The target is an archaeal DUF86 domain-containing protein, and the starting binder is an antibody Fv with a heavy chain (HC) and a light chain (LC). All structures and binding effects here are computed, not measured.

Target: MVRDRIVRTKLQEIKENLTIVKKNLPETYEKFSKMGLVKDGIYKKIEFCIQNVIDICSILNADLELGLPADETAIIENITRHGIIDQNLSEKLKLMKGFRNILVHRYGNIHDKQAFTVINDNLGDFNQFIKEITHFLNENTVV

Starting design: VH: EVQLVESGGGLVKPGGSLKLSCAASGFTEEDGVMSWVRQSPEKRLEWVATIELWMDVTYYPDSVKGRFTISRDNAKNTLYLQMSSLRSDDTAIYYCTRRVIQEKLKEYWGQGTILTVSS VL: DIVVTQSPKFMSTSAGDRVSITCKARQDVYNYLNWYQQKPGQSPKLLIYRASNRLTGVPDRFTGSGSGTDFTLTISSVQSEDVADYFCQQSFNSSKTFGAGTKLELK

Folding the sequences together gives this model.
Amino acid sequence: MVRDRIVRTKLQEIKENLTIVKKNLPETYEKFSKMGLVKDGIYKKIEFCIQNVIDICSILNADLELGLPADETAIIENITRHGIIDQNLSEKLKLMKGFRNILVHRYGNIHDKQAFTVINDNLGDFNQFIKEITHFLNENTVV
Amino acid sequence: EVQLVESGGGLVKPGGSLKLSCAASGFTEEDGVMSWVRQSPEKRLEWVATIELWMDVTYYPDSVKGRFTISRDNAKNTLYLQMSSLRSDDTAIYYCTRRVIQEKLKEYWGQGTILTVSS
Amino acid sequence: DIVVTQSPKFMSTSAGDRVSITCKARQDVYNYLNWYQQKPGQSPKLLIYRASNRLTGVPDRFTGSGSGTDFTLTISSVQSEDVADYFCQQSFNSSKTFGAGTKLELK
Repeated sequence: MVRDRIVRTKLQEIKENLTIVKKNLPETYEKFSKMGLVKDGIYKKIEFCIQNVIDICSILNADLELGLPADETAIIENITRHGIIDQNLSEKLKLMKGFRNILVHRYGNIHDKQAFTVINDNLGDFNQFIKEITHFLNENTVV
Repeated sequence: EVQLVESGGGLVKPGGSLKLSCAASGFTEEDGVMSWVRQSPEKRLEWVATIELWMDVTYYPDSVKGRFTISRDNAKNTLYLQMSSLRSDDTAIYYCTRRVIQEKLKEYWGQGTILTVSS
Repeated sequence: DIVVTQSPKFMSTSAGDRVSITCKARQDVYNYLNWYQQKPGQSPKLLIYRASNRLTGVPDRFTGSGSGTDFTLTISSVQSEDVADYFCQQSFNSSKTFGAGTKLELK
């Protein structure tokens, strides 16, 4: 039995924070690098979205009794193995988890250019996640 | 009582546009998904659009992506399908469907509205 | 989009017979395979969802089975009201595709 309301609330939080990020994300790294506190806000909102992705996967692991995962990668693999998400999204979520670690450990400016590129190239992955989890919930609406 | 009533079908030239409507009654606005499914003259069924009612998440097959847009008006309790760049192979009966999120799965279908794309 | 192939295309049988309709997906769709019935002049009706779950009101003579790529709808004792077209549908990963259908007739 899935805690459907909690999962859907976390999905909505992802969507809301992505909207703010998209409105504030400039078209060039040069502009991005000069945004000051707004840049920090973008990083924090992306980190929050990634944490919500991981939290949703953890909730599904627990509620569907998919086994005790050893780590966050195992959580994603359990979700994939049980047909909740496809393999393409599974690979993207593993990369997303790695990106969160970069954001958490950001020291100085060594990662800003790389982070800008990753954010711009992968915002769509959150939408794909929203779509696949929402589809799963709708196909498994036994409450 | 649950009811789905489609309207807006008709004859359209290739390349044209048309907007279908589906009036829904007897539903709560937070439940489930609504979809458009079409059936060709050869009786083939094809799903063409879905909207999830909590967050308005939309889904389309490749055959109509970029040409069809599903939307809804909660105030009027109405589902829409905006179609553009119509082709002869879009000729079909278009059904409105609703799947309800409850203790047991329930799925409702309207009677359909006919679209003919012909020169 | 995930192609599903349904067979047979036509089936003529006698009342009381046991019949089976098969649906084969080109890739793993896990248990996300549904069965629809469409009687003449009516809209399609969902019979079976997620391979084997009957909707409320569907007679227990209808049984869905299978997983992965190979699925079967079985009618254990065909009744006259079962004359219809039957469609499988995969619903894995937000994609939804229907089989071409099976027309069931009584002799």

Numbering is sequential along each chain. Binder residues carry HC or LC, and all others belong to the target.

CDR-H2 lies across two helices, touching Arg8, Leu11, Gln12 and Lys15 on one and Lys131, Thr134 and His135 on the other. CDR-H3 reaches Glu139 and Thr141, near the target's C-terminus. The light chain covers His135, Glu139, Asn140 and the stretch from His82 to Asp86. Each candidate is compared with the reference, the best design so far.

## Candidate 1

HC Leu105 grazes Thr141, while LC Tyr32 rests on Glu139 and hydrogen-bonds to Asn140. Say we make HC L105S/LC Y32R. Is the prediction a gain, a loss or no real change in binding?

Result: A predicted gain, and this becomes the reference. LC Arg32 bonds to the Gly83 backbone and lies against Phe136, while HC Ser105 only brushes the tail. Arginine's long reach to a backbone carbonyl may help, though the two changes cannot be separated.

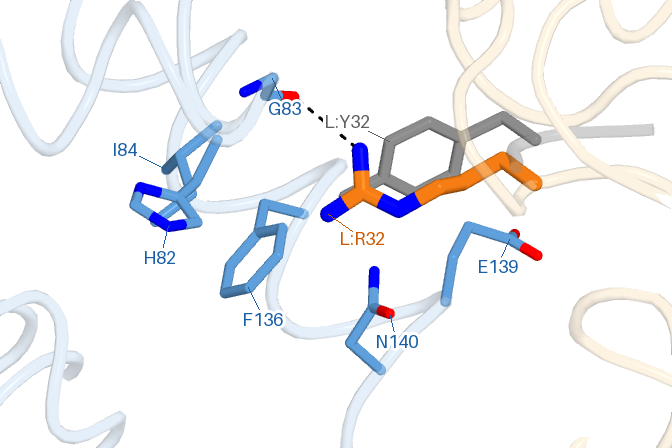
LC Y32R near Gly83, Phe136 and Asn140, with the old side chain gray, the new one orange and target residues blue. Throughout, dashed lines are the polar contacts of just the one model drawn; a bond that most other predictions lack is treated as absent in the text.

## Candidate 2

HC Glu103 skims Val143, and HC Ser105 skims Val142 and Val143. Will HC E103P/S105V let the modelled binder engage the target more strongly?

Result: No, about as strongly in the model, so the reference stays. HC Pro103 has no stable contact and HC Val105 leans on Asn140. Both positions seem peripheral enough to tolerate these changes.

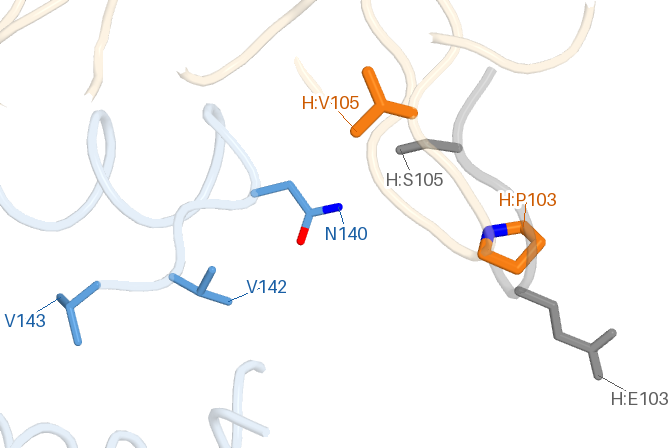
HC E103P/S105V beside Asn140, Val142 and Val143.

## Candidate 3

HC Ser105 sits loosely by the tail, and LC Arg32 holds Gly83 and Phe136. True or false: HC S105W/LC R32L is expected to cost some binding.

Result: True, predicted binding is lost, and the reference stays. HC Trp105 settles on Glu139, but LC Leu32 hardly reaches its neighbours. Leucine's side chain cannot donate a hydrogen bond to Gly83, which plausibly contributes.

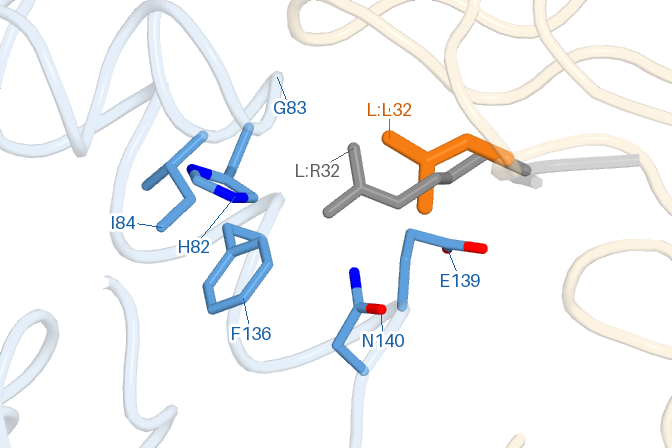
LC R32L near Gly83, Phe136, Glu139 and Asn140.

## Candidate 4

HC Gln102 has no lasting contact, and HC Lys104 just brushes Val143. How would predicted binding shift with HC Q102G/K104W?

Result: It would probably strengthen, and both changes enter the reference. HC Gly102 forms a backbone-to-backbone hydrogen bond with Val143, and HC Trp104 lies against Glu139. Glycine may let the loop approach the tail while the broad indole ring adds packing.

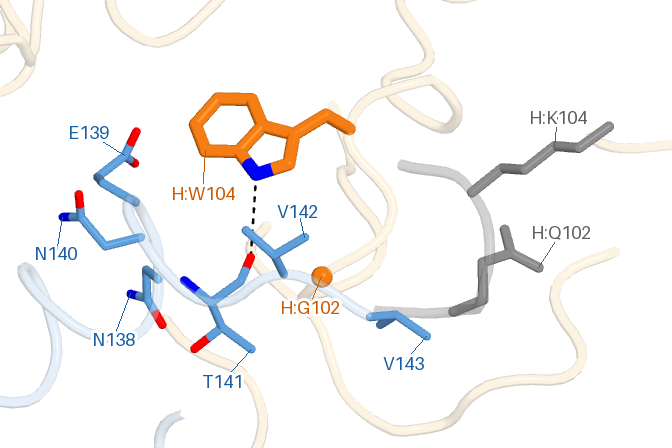
HC Q102G/K104W along Asn138 to Val143, with the old binder overlaid on the new pose.

## Candidate 5

HC Val33 rests against Asn138. LC Lys96 touches His135 and forms a salt bridge with Glu139. Going by the prediction, should HC V33S/LC K96H be avoided?

Result: Yes, predicted binding drops sharply, and the reference stays. The model cannot place this binder reliably, so its contacts are unknown. Serine offers less nonpolar surface, and histidine is shorter than lysine and mostly neutral, so either could be responsible.

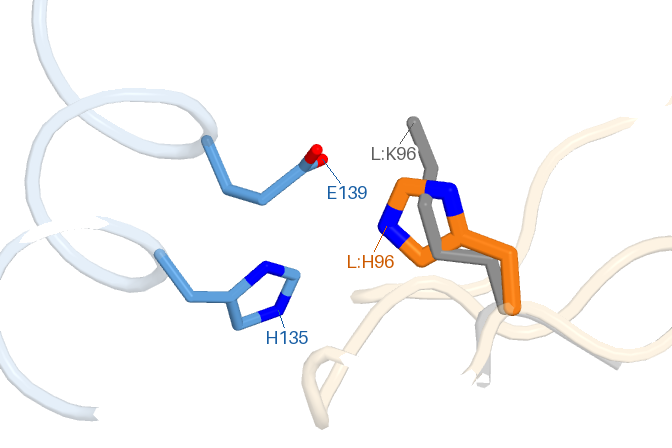
LC K96H with His135 and Glu139.

## Candidate 6

HC Gly102 bonds to the Val143 backbone. LC Tyr30 bonds to the Arg81 backbone and covers His82 and Gly83. Does HC G102F/LC Y30I impair modelled binding?

Result: Yes, predicted binding is badly impaired, and the reference stays. HC Phe102 keeps the backbone bond and reaches Asp4 and Thr141, while LC Ile30 retains only His82. Losing tyrosine's ring and hydroxyl may hurt, as may glycine's lost flexibility.

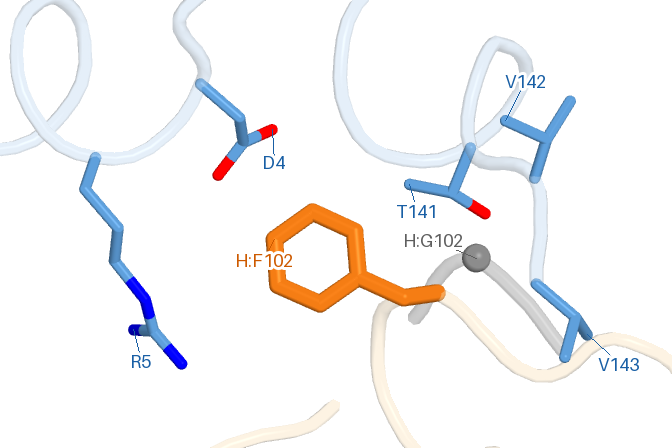
HC G102F near Asp4, Thr141 and Val143.

## Candidate 7

HC Trp104 covers Glu139, while LC Arg32 bonds to Gly83 and Asn140 and touches Phe136. Say we introduce HC W104I/LC R32F. Should we expect a gain, a loss or no real change?

Result: A large predicted loss, so the reference stays. HC Ile104 merely grazes Val142. LC Phe32 contacts Phe136 and Asn140 but makes neither hydrogen bond. Nonpolar bulk apparently cannot replace what these two residues supplied.

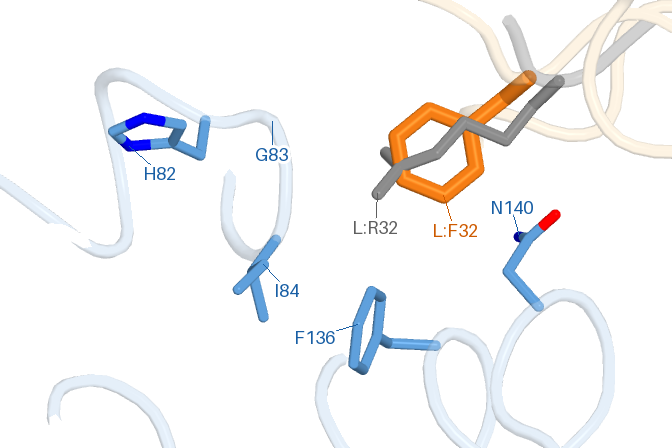
LC R32F near Gly83, Phe136 and Asn140.

## Candidate 8

HC Gly102 pairs with the Val143 backbone, and LC Arg50 lightly touches Glu139, Asn140 and Val142. Will HC G102F/LC R50H strengthen the modelled interaction?

Result: No, it is predicted to be much weaker, and the reference stays. HC Phe102 meets Asp4 but gives up the Val143 bond. LC His50 bonds to the Glu139 backbone, while LC Arg32 loses Gly83 and Phe136. The disturbance seems to spread beyond the changed residues.

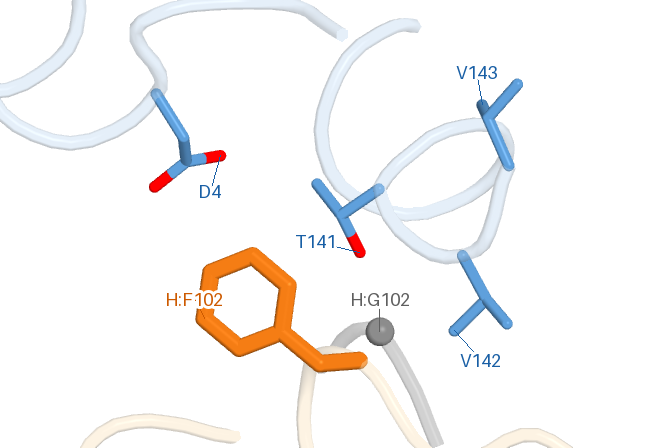
HC G102F with Asp4 and Thr141 to Val143.

## Candidate 9

HC Thr58 bonds through its backbone to Lys131, and HC Gly102 to Val143. True or false: HC T58G/G102F would cost predicted binding.

Result: True, much of the predicted binding is lost, and the reference stays. HC Gly58 loses its contact, and CDR-H2 loosens at Gln12, Lys131 and Thr134. HC Phe102 touches Asp4 and Thr141 without the Val143 bond. Three large losses share HC Phe102, suggesting that its bulk or reduced flexibility suits this loop poorly, although it is never tested alone.

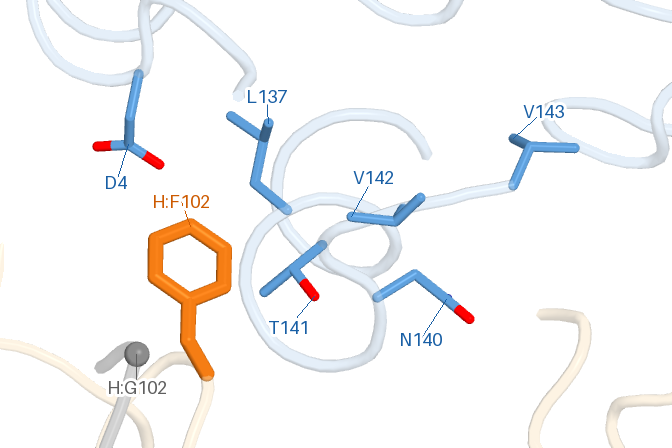
HC G102F near Asp4, Thr141 and the neighbouring tail residues.

## Candidate 10

HC Met55 lies against Leu11, Gln12 and Lys15. LC Ser91 touches Glu139 and bonds through its backbone to His135. How would modelled binding shift with HC M55L/LC S91T?

Result: It would probably strengthen, and this becomes the reference. HC Leu55 packs against Leu11 and Gln12 and keeps a backbone bond to Lys15. LC Thr91 preserves serine's contacts, and LC Arg32 trades its Asn140 bond for one to the His82 backbone. The less flexible, branched side chains may steady the fit, but the contacts do not clearly explain the gain.

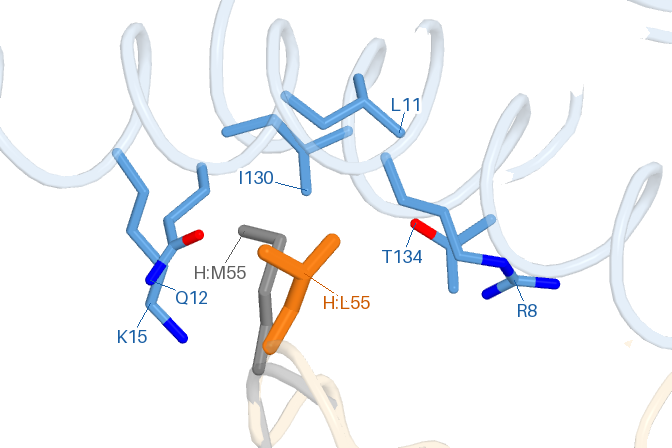
HC M55L beside Leu11, Gln12 and Lys15.

## Candidate 11

LC Tyr30 holds Arg81, His82 and Gly83, and LC Asn93 bonds through its backbone to His135. On predicted binding, should LC Y30R/N93R be avoided?

Result: Yes, predicted binding drops, and the reference stays. LC Arg93 gains backbone bonds to Gly83 and Ile85, but LC Arg30 only skims the surface, and LC Arg32 loses its bonds to His82 and Gly83. Three arginines may compete for one small patch.

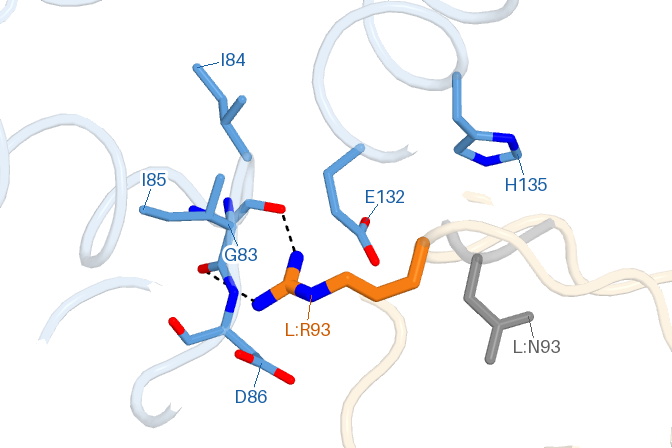
LC N93R near Gly83, Ile85, Asp86 and His135.

## Candidate 12

LC Asn93 bonds to His135, and LC Ser94 rests against it. Does LC N93R/S94P impair binding in the model?

Result: Yes, modelled binding is impaired, and the reference stays. LC Arg93 forms salt bridges with Asp86 and Glu132, and LC Pro94 still touches His135, so the new contacts do not explain the loss. One clue is that LC Arg32 loses its His82 bond in both candidates carrying LC Arg93.

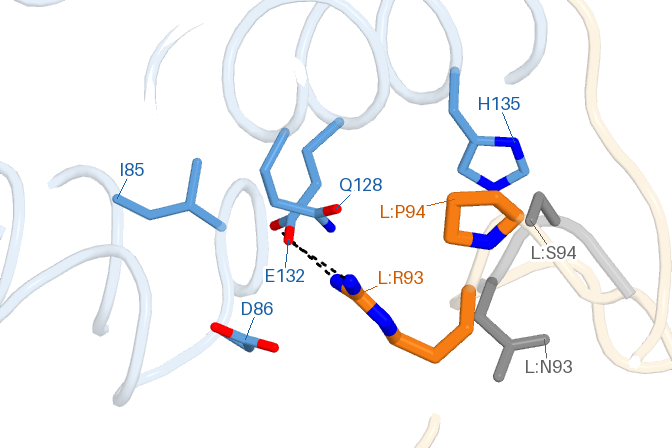
LC N93R/S94P near Asp86, Glu132 and His135.

## Candidate 13

HC Arg99 bonds to the Asn138 backbone and forms a salt bridge with Glu139. LC Arg32 bonds to the His82 and Gly83 backbones and touches Phe136 and Asn140. Say we make HC R99Y/LC R32K. Is a gain, a loss or no real change predicted?

Result: A large predicted loss, so the reference stays. HC Tyr99 keeps the Asn138 bond but cannot form the salt bridge, and LC Lys32 retains only Asn140. Both losses may matter, and positive charge alone does not appear to secure the backbone bonds at LC 32.

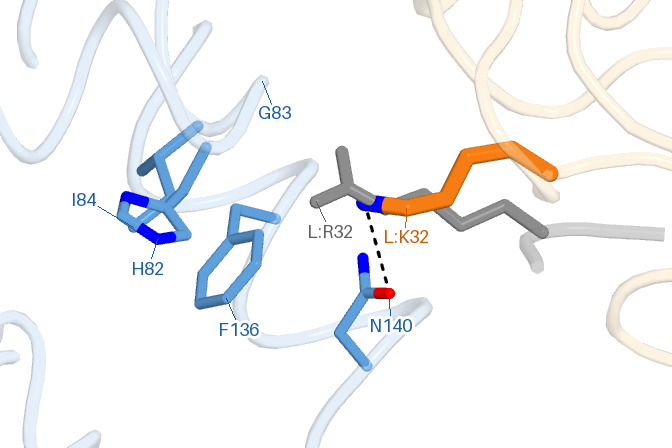
LC R32K near His82, Gly83, Phe136 and Asn140.

## Candidate 14

HC Glu52 forms a salt bridge with Arg8 and touches Thr134, while LC Arg32 spans His82, Gly83, Phe136 and Asn140. Will HC E52D/LC R32Y let the modelled binder engage more strongly?

Result: No, about as strongly by prediction, so the reference stays. HC Asp52 keeps both contacts and adds a bond to Asn138. LC Tyr32 bonds to the His82 backbone and packs against Gly83 and Asn140. Its hydroxyl, which phenylalanine lacks, may stand in for arginine's donor groups, though HC Asp52 could also be compensating.

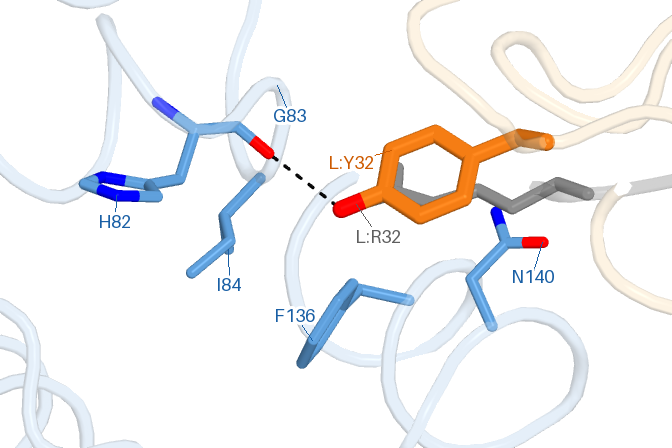
LC R32Y near His82, Gly83 and Asn140.

## What the predictions favor

The overall best is candidate 10, which carries HC M55L/Q102G/K104W/L105S and LC Y32R/S91T. It has a confidently modelled interface and is predicted to bind far better than the start.

Final design: VH: EVQLVESGGGLVKPGGSLKLSCAASGFTEEDGVMSWVRQSPEKRLEWVATIELWLDVTYYPDSVKGRFTISRDNAKNTLYLQMSSLRSDDTAIYYCTRRVIGEWSKEYWGQGTILTVSS VL: DIVVTQSPKFMSTSAGDRVSITCKARQDVYNRLNWYQQKPGQSPKLLIYRASNRLTGVPDRFTGSGSGTDFTLTISSVQSEDVADYFCQQTFNSSKTFGAGTKLELK

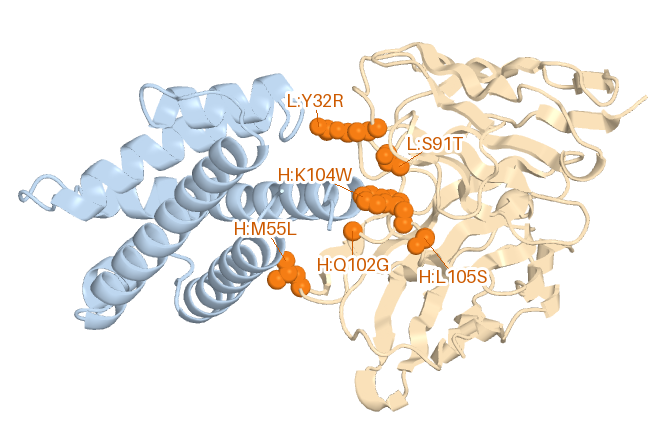
The final complex, with the target pale blue, the binder pale orange and side chains that differ from the start as orange spheres.

Because the changes come in pairs, preferences at single positions are inferences. Around Glu139, the predictions favor positive partners at HC Arg99 and LC Lys96, with packing from HC Trp104 and LC Thr91. HC Val33 and HC Ile101 supply nonpolar contact with Asn138, while the CDR-L3 backbone holds His135.

Along the backbone from Arg81 to Gly83, they favor LC Tyr30 and a side chain at LC 32 that donates a hydrogen bond there, such as arginine or possibly tyrosine. In CDR-H2, they favor an acid at HC 52 facing Arg8, leucine at HC 55 against Leu11, and an undisturbed hold on Lys131 around HC Thr58. Near the tail, they favor glycine at HC 102, while HC 103 and HC 105 show some tolerance.

The predictions argue against phenylalanine at HC 102, arginine at LC 93, and leucine, phenylalanine or lysine at LC 32. Above all, they discourage giving up the salt bridges to Glu139 or the backbone bonds around Gly83, even for new contacts elsewhere.